# A helical minibinder against a DUF2293 domain

One phenylalanine stands out on the DUF2293 domain-containing protein from Hyphomicrobiales. It sits on a target helix, where side chains from the minibinder's second and fifth helices gather around it. Every structure and binding outcome here comes from prediction, and nothing has been measured.

Target sequence: MNTGRIGRPDGAPIIATTKFAVDDVRCHIRHHHPGCPEFAVDFFSAAVTDRAWQRCTLGTAVGIVMQVFLRHHMTEYDQLLLIGIEREEARRRVQPRINAMLATWRKPPVARDV

Starting binder: PSLAKKIVNIFADNSDENAYDKKMAFKFFLDIVKGYGDMEVLQEELAILLKKFAKPKDEAVKQFFLSLSSEEKSEVIKELRENADEIIEFLLKN

Predicted structure:
Amino acid sequence: MNTGRIGRPDGAPIIATTKFAVDDVRCHIRHHHPGCPEFAVDFFSAAVTDRAWQRCTLGTAVGIVMQVFLRHHMTEYDQLLLIGIEREEARRRVQPRINAMLATWRKPPVARDV
Amino acid sequence: PSLAKKIVNIFADNSDENAYDKKMAFKFFLDIVKGYGDMEVLQEELAILLKKFAKPKDEAVKQFFLSLSSEEKSEVIKELRENADEIIEFLLKN
């Protein structure tokens, strides 16, 4: 058929991509989200390092991965879309819960003192 | 088994194609339960997770939890909180 997988004939893309090193991602999450449990550090680090990022800081990449996971799996976002709520409105409705969840990771784990 | 244990079994079931996502979401919930004091918020979050992930075979457990009073739901959350670290470790190993 055609040359397909080779793509464009030009030799050089202008847009740089970045793959972040896993240790850099882990350190970033632990520094900025000290309450994030280790299993979650591992999960988000893998999600960030499994893709290349275009024109994106490490902090932005981590933020996107966290927001997308929380929205999709920890809120009613998908149910809102299914009943016909518009995408931007559905995001607006669930964002406070996403923000509350992220806030729990900005604090160190609660000391056991009961 | 207690209702809390039945709920853990829903999220620990490896037979679903979404088992990894389901277990991960529940581990995040358990971590939040350990540090978050607003019981009404925690009750609503568990309801959301049950609505998202319970399969037809889990319907009775889901509906029973949803039918509980706020006080009864709080007792379920307290049991999950008391056992959260053990349940998280169980889910990580399985």

That phenylalanine is target F39. Binder helix 2 lies across it and the target's F43 and F69, while helix 3 runs along the target's H72 to D78 stretch and reaches its R97. Each step mutates the running best, initially the starting binder, and mutations are carried forward only when they improve on it.

## Helix 2 and the target's aromatic face

Step 1 is G35M, which scores far below the running best. Binder G35, on helix 2, has no stable contact with the target, and the methionine variant cannot be placed on the target with confidence. With no old contact to lose and no reliable new pose, the contacts leave the drop unexplained.

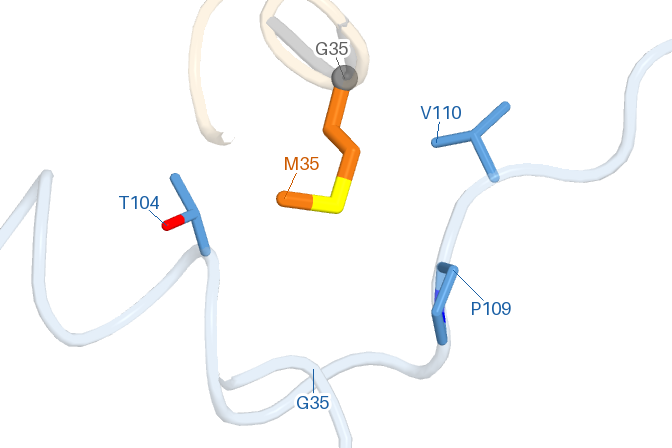
G35M laid onto the earlier pose, with the old residue gray, the new side chain orange and target G35, T104, P109 and V110 blue. The close-ups each come from a single predicted structure, whose polar contacts are dashed; some don't hold up in repeat predictions, and the text doesn't count them.

Step 2, F28R+E44D, gives a much poorer predicted binder. Binder F28 nestles among target F39, A40, F43, F44, F69, M74 and W105, whereas binder E44 only grazes target R97. The variant has no dependable pose. Placing a charge in that hydrophobic pocket is the likely cost, though the pair does not isolate it.

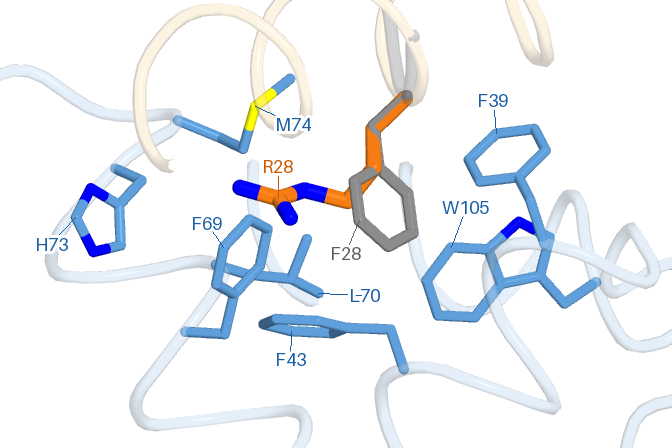
F28R laid onto the earlier pose, among target F39, F43, F69, M74 and W105.

In step 3, D31Y+K51N scores far below the running best. Binder D31 rests against target P37, and binder K51 brushes target Q79. After the change, no convincing complex is predicted. A bulky ring may fit badly where the small carboxylate sat, but either mutation could contribute.

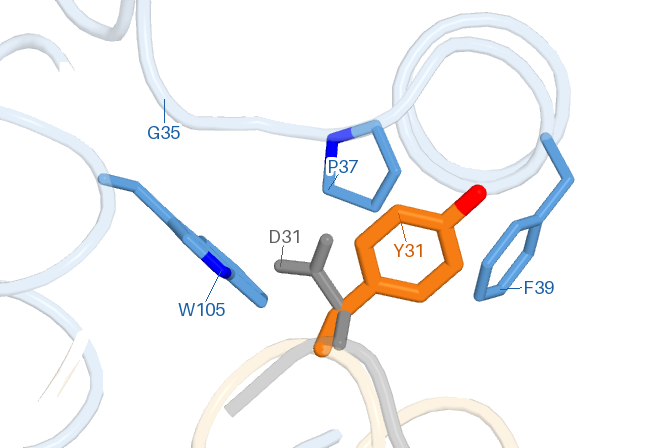
D31Y beside target G35, P37, F39 and W105.

Step 4 tries D31L+E45D and yields a poorer predicted binder. Binder L31 keeps the contact with target P37 and adds target F39. On helix 3, the shorter D45 retains the salt bridge to target R97 but gives up glutamate's packing against target M74. The added hydrophobic contact is not enough to make the pair worthwhile.

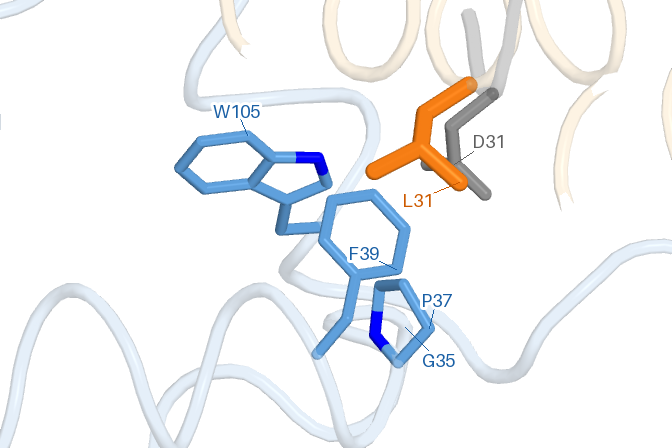
D31L with target G35, P37, F39 and W105.

Step 5, D21H, makes a better predicted binder and becomes the running best. The aspartate on helix 2 lies against target H73, and the histidine holds that contact while also reaching target F69. A ring plausibly suits this aromatic surface better than a carboxylate, which is costly to shield from water.

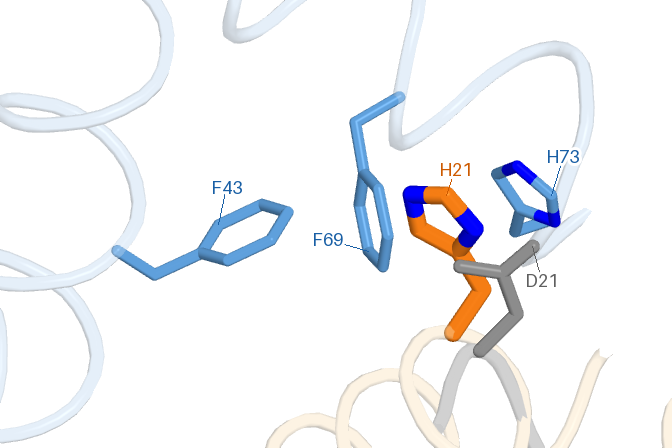
D21H next to target F43, F69 and H73.

## The flanks of the aromatic face and the target's R97

With E44W+L92V, step 6 scores below the running best. Binder W44 skims target R97 just as the glutamate does, so its bulk buys no real contact. On helix 5, V92 hardly reaches target F39, against which leucine packs, and binder I48 loses target R97. Thinner packing at either place could account for the decline.

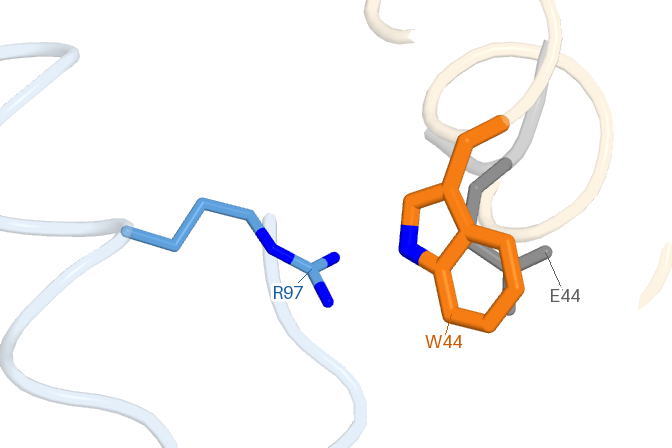
E44W near target R97.

Step 7 is Y20P, which scores about level with the running best and is not kept. Binder Y20 lies against target F43, while proline finds no lasting partner. That aromatic contact appears dispensable, and this early part of helix 2 seems to tolerate a residue that usually disrupts the middle of a helix.

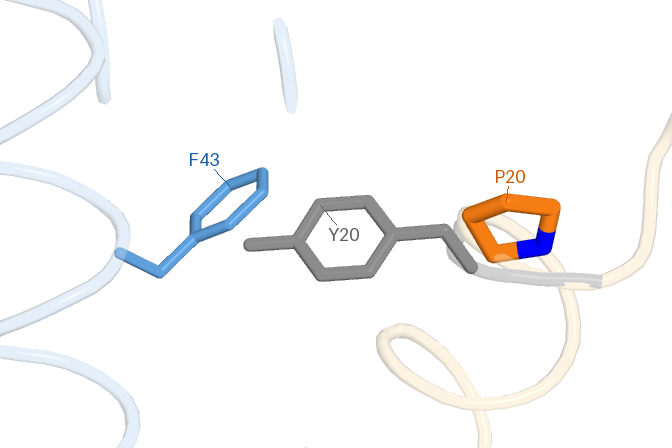
Y20P beside target F43.

Step 8, E45A+L49Y, is a far poorer predicted binder. Alanine removes the binder's salt bridge to target R97 and most of that position's contact with target M74. Binder Y49 keeps leucine's contact with M74 and adds target H73, and binder Y36 picks up target A100. The missing polar link or crowding by the tyrosine may outweigh these gains.

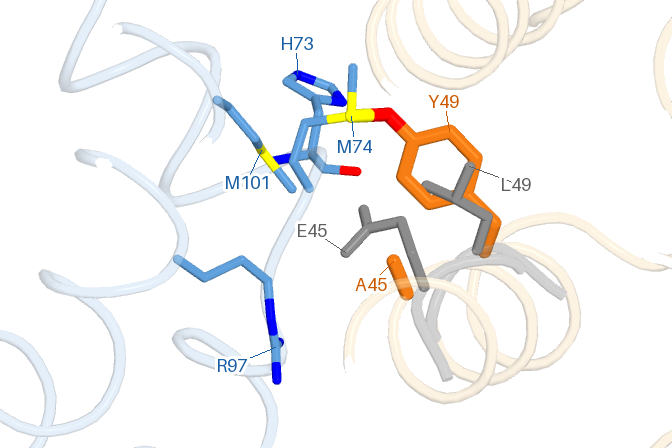
E45A+L49Y with target H73, M74, R97 and M101.

In step 9, D31N scores far below the running best. In that design, binder D31 touches target P37 and also hydrogen-bonds to target W105. The variant docks differently, with N31 packing against and hydrogen-bonding to target H73. Since the two side chains are nearly the same size, the carboxylate itself probably helps set the original pose.

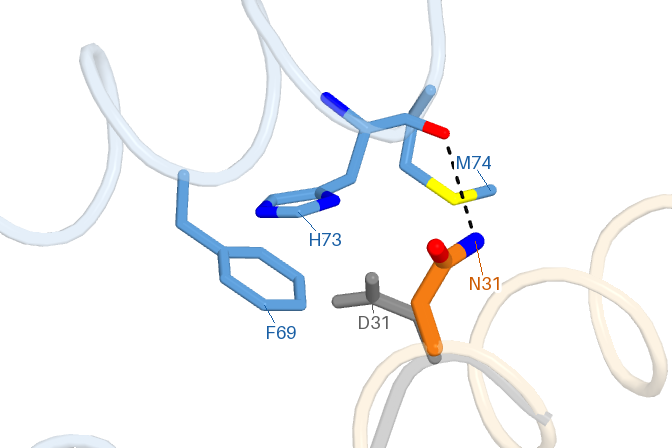
D31N with the old binder laid onto the new pose, near target F69, H73 and M74.

Step 10 introduces E44Q+L92W, and the result is a much poorer predicted binder. Binder Q44 remains at the fringe of target R97, W92 still meets target F39, and binder I48 trades target R97 for target E76. Tryptophan may be too large for its place, but such modest shifts do not explain the size of the fall.

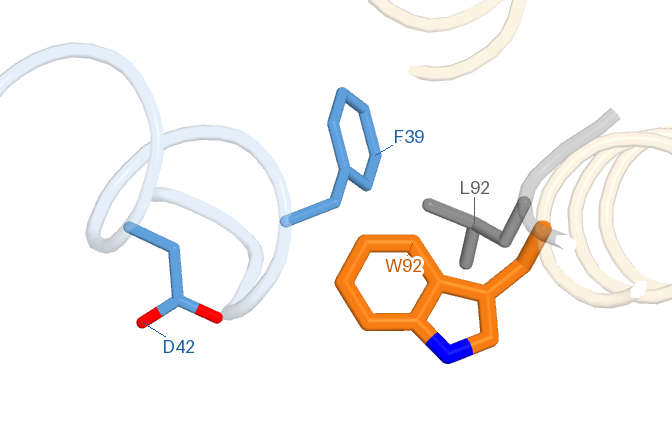
L92W near target F39 and D42.

Y20V+M24L, in step 11, scores below the running best. Binder V20 lets go of target F43, while L24 meets target F39, F43 and F69 as methionine does. Binder L92 also comes away from F39. Because losing the tyrosine's contact costs little in step 7, suspicion falls on the branched leucine's fit, although valine's weak helix preference could also matter.

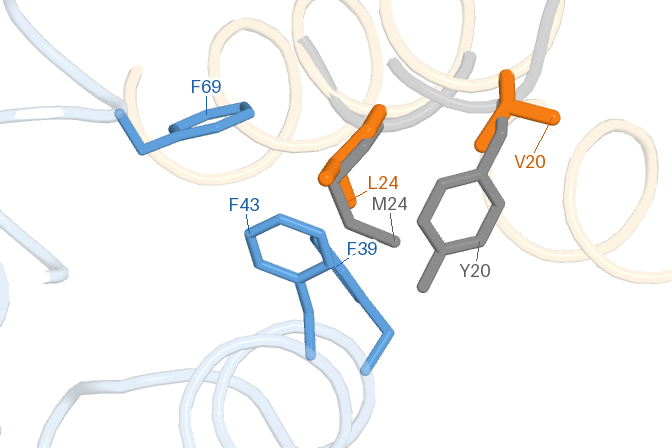
Y20V+M24L against target F39, F43 and F69.

## The central pocket and the helix carrying target M101

Step 12, Y20K+V41F, scores above the running best and replaces it. Binder K20 has no persistent contact where tyrosine meets target F43. On helix 3, V41 scarcely reaches target R97, but F41 packs against target R97, A100 and M101 and makes a backbone hydrogen bond to R97. The ring's wider coverage of this helix is the probable benefit, though V41F is not tested alone.

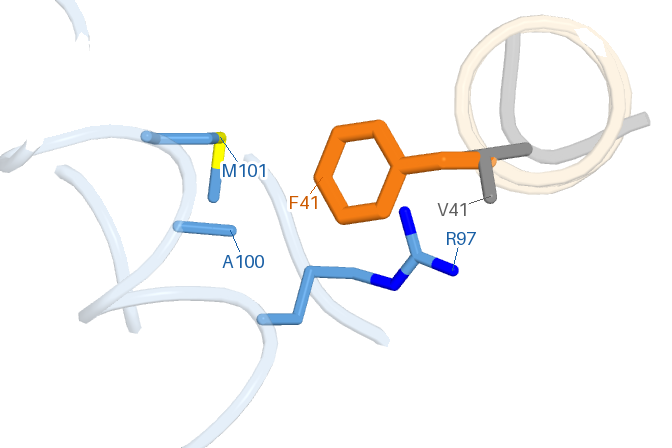
V41F alongside target R97, A100 and M101.

Step 13 is F28S, a far poorer predicted binder. Binder F28 occupies the pocket lined by target F39, A40, F44, F69, M74 and W105, and with serine the prediction settles on no trustworthy pose. This single mutation shows that the position matters, presumably because a small polar group leaves the hydrophobic pocket unfilled.

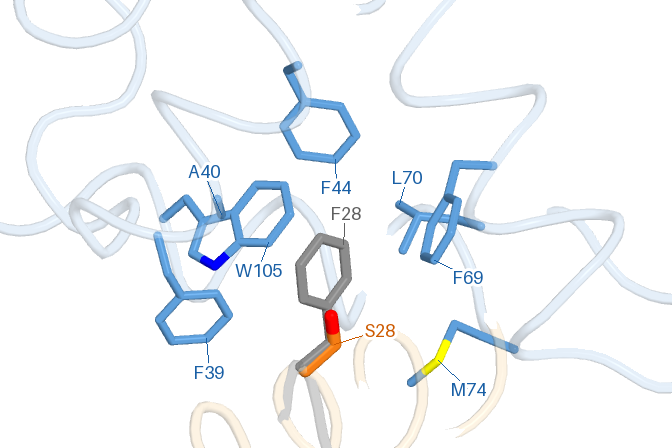
F28S laid onto the earlier pose, among target F39, F44, F69, M74 and W105.

In step 14, F28I+G35K gives a better predicted binder, and both mutations carry forward. Binder I28 retains only target F69 and M74 from the phenylalanine's surroundings. Binder K35 hydrogen-bonds to the backbone of target G35, a link the glycine lacks. Binder K20 and H21 gain target F43, and H21 regains target F69.

A smaller hydrophobic residue may let helix 2 settle differently while lysine tethers it to the target loop, but their shares cannot be separated. Despite step 1, binder position 35 can accept a long side chain, at least alongside I28.

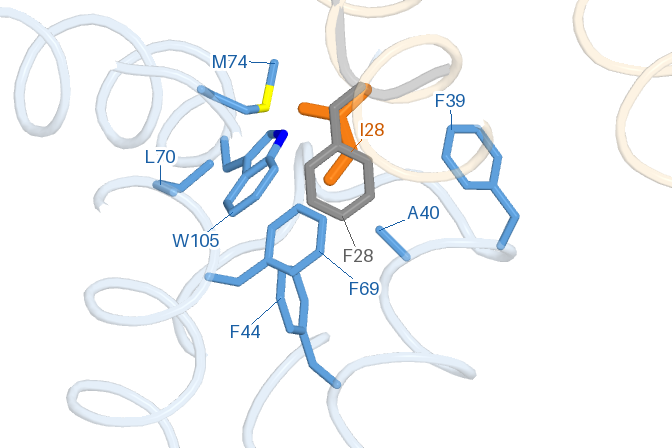
F28I among target F39, F44, F69, M74 and W105.

## The rim around target F39 and the H72 to D78 stretch

Step 15, K27M+Y36E, scores about the same as the running best, which stays in place. Binder M27 lies on target F39 as lysine does. In the binder's loop, E36 drops the tyrosine's contact with target T104, and binder F41 slips off target M101. Neither contact seems essential in this setting.

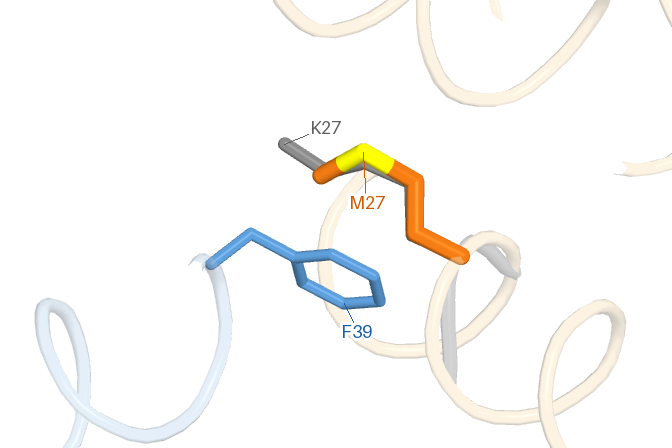
K27M beside target F39.

E45Q, in step 16, leaves predicted binding essentially unchanged and is not adopted. The binder's salt bridge to target R97 becomes a hydrogen bond, and Q45 also bonds to the backbone of target M74, while binder A25 loses its contact with M74. A long polar side chain appears sufficient here, even without a charge.

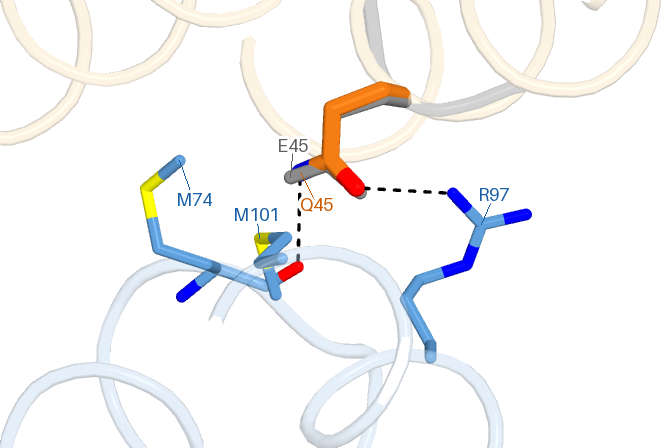
E45Q with target M74, R97 and M101.

Step 17 tries K35D+K52H, which scores on a par with the running best and is set aside. Binder D35 loses the bond to target G35. Binder H52 gives up the salt bridge to target D78 but keeps the backbone bond to target H72 and the packing against target H73, to which it adds a hydrogen bond. Binder A25 and F53 gain target F69 and H73 respectively, so gains and losses may cancel.

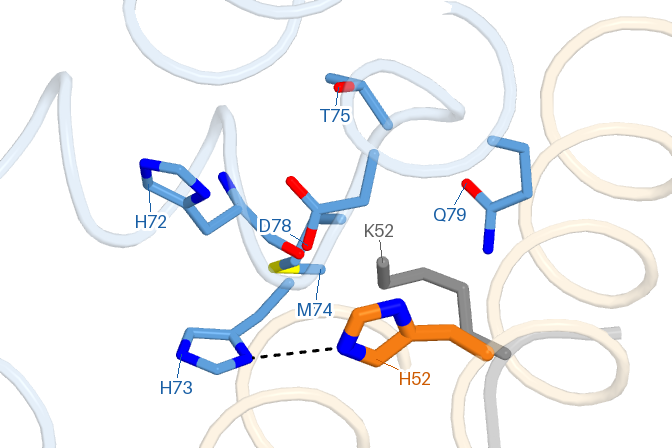
K52H near target H72, H73, M74 and D78.

In step 18, F53Y+I88V is a comparable predicted binder, and the running best stands. Binder F53 only grazes target H73, whereas tyrosine hydrogen-bonds to it. On helix 5, V88 still meets target F39 as isoleucine does, but L92 no longer does. The changes may offset each other, or each may matter little.

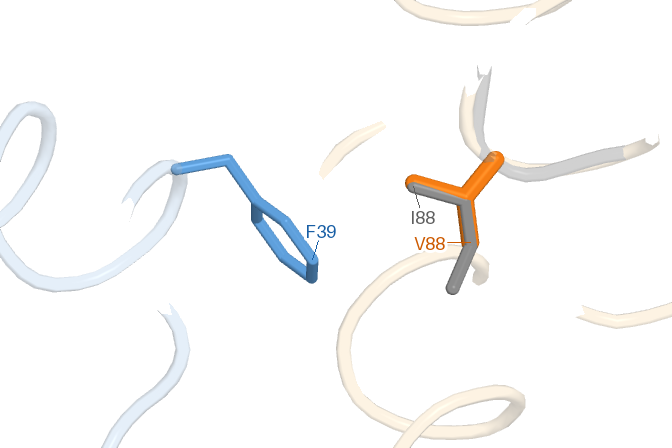
I88V against target F39.

Step 19 is K27M alone, which roughly ties with the running best and is not retained. Both side chains rest on target F39, and elsewhere binder K52 loses its salt bridge to target D78. Lysine's hydrocarbon stem probably already supplies the nonpolar surface that methionine offers the ring.

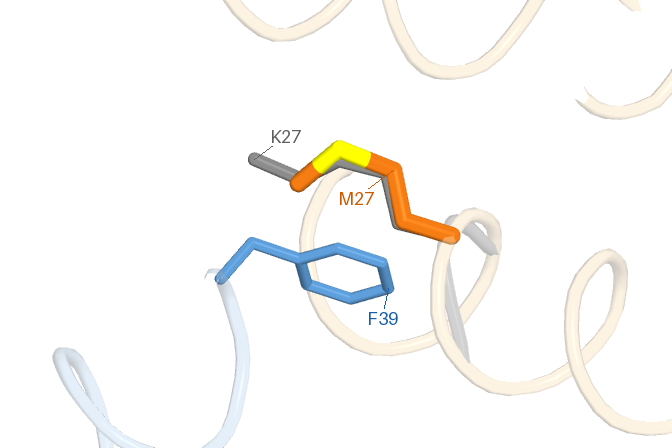
The single mutation K27M next to target F39.

## The whole interface

The best design overall is the one from step 14. It carries Y20K+D21H+F28I+G35K+V41F and is a far better predicted binder than the start, with a confidently modelled interface.

Final binder: PSLAKKIVNIFADNSDENAKHKKMAFKIFLDIVKKYGDMEFLQEELAILLKKFAKPKDEAVKQFFLSLSSEEKSEVIKELRENADEIIEFLLKN

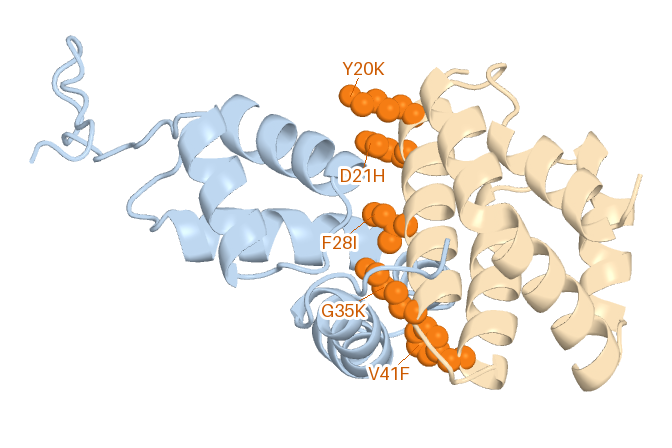
The final complex, with the target pale blue, the binder pale orange and the side chains that differ from the start as orange spheres.

The predictions favor a binder whose helix 2 presents a hydrophobic face to target F39, F43, F69 and M74. Binder position 28 needs a substantial nonpolar side chain, with isoleucine or phenylalanine both serving. Around it, the favored binder residues are histidine at 21, methionine at 24 and aspartate at 31. Lysine at 35, together with I28, extends the interface to the backbone of the target's G35 loop.

On helix 3, the predictions favor phenylalanine at 41 against target R97, A100 and M101, and glutamate or glutamine at 45 facing target R97. Binder I48, L49 and K52 cover the target's H72 to D78 stretch, and medium-sized aliphatic residues at binder 88 and 92 flank target F39. Binder positions 20, 27, 36, 52 and 53 leave room for variation.

The clearest things to avoid in the binder are a small polar residue at 28, replacement of D31 even by asparagine, and methionine at 35 alongside F28. Arginine at 28, leucine at 24, a shortened side chain at 45, tyrosine at 49, and valine or tryptophan at 92 are also suspect, as are changes at 44, though each appears only in a pair of mutations that lowers predicted binding.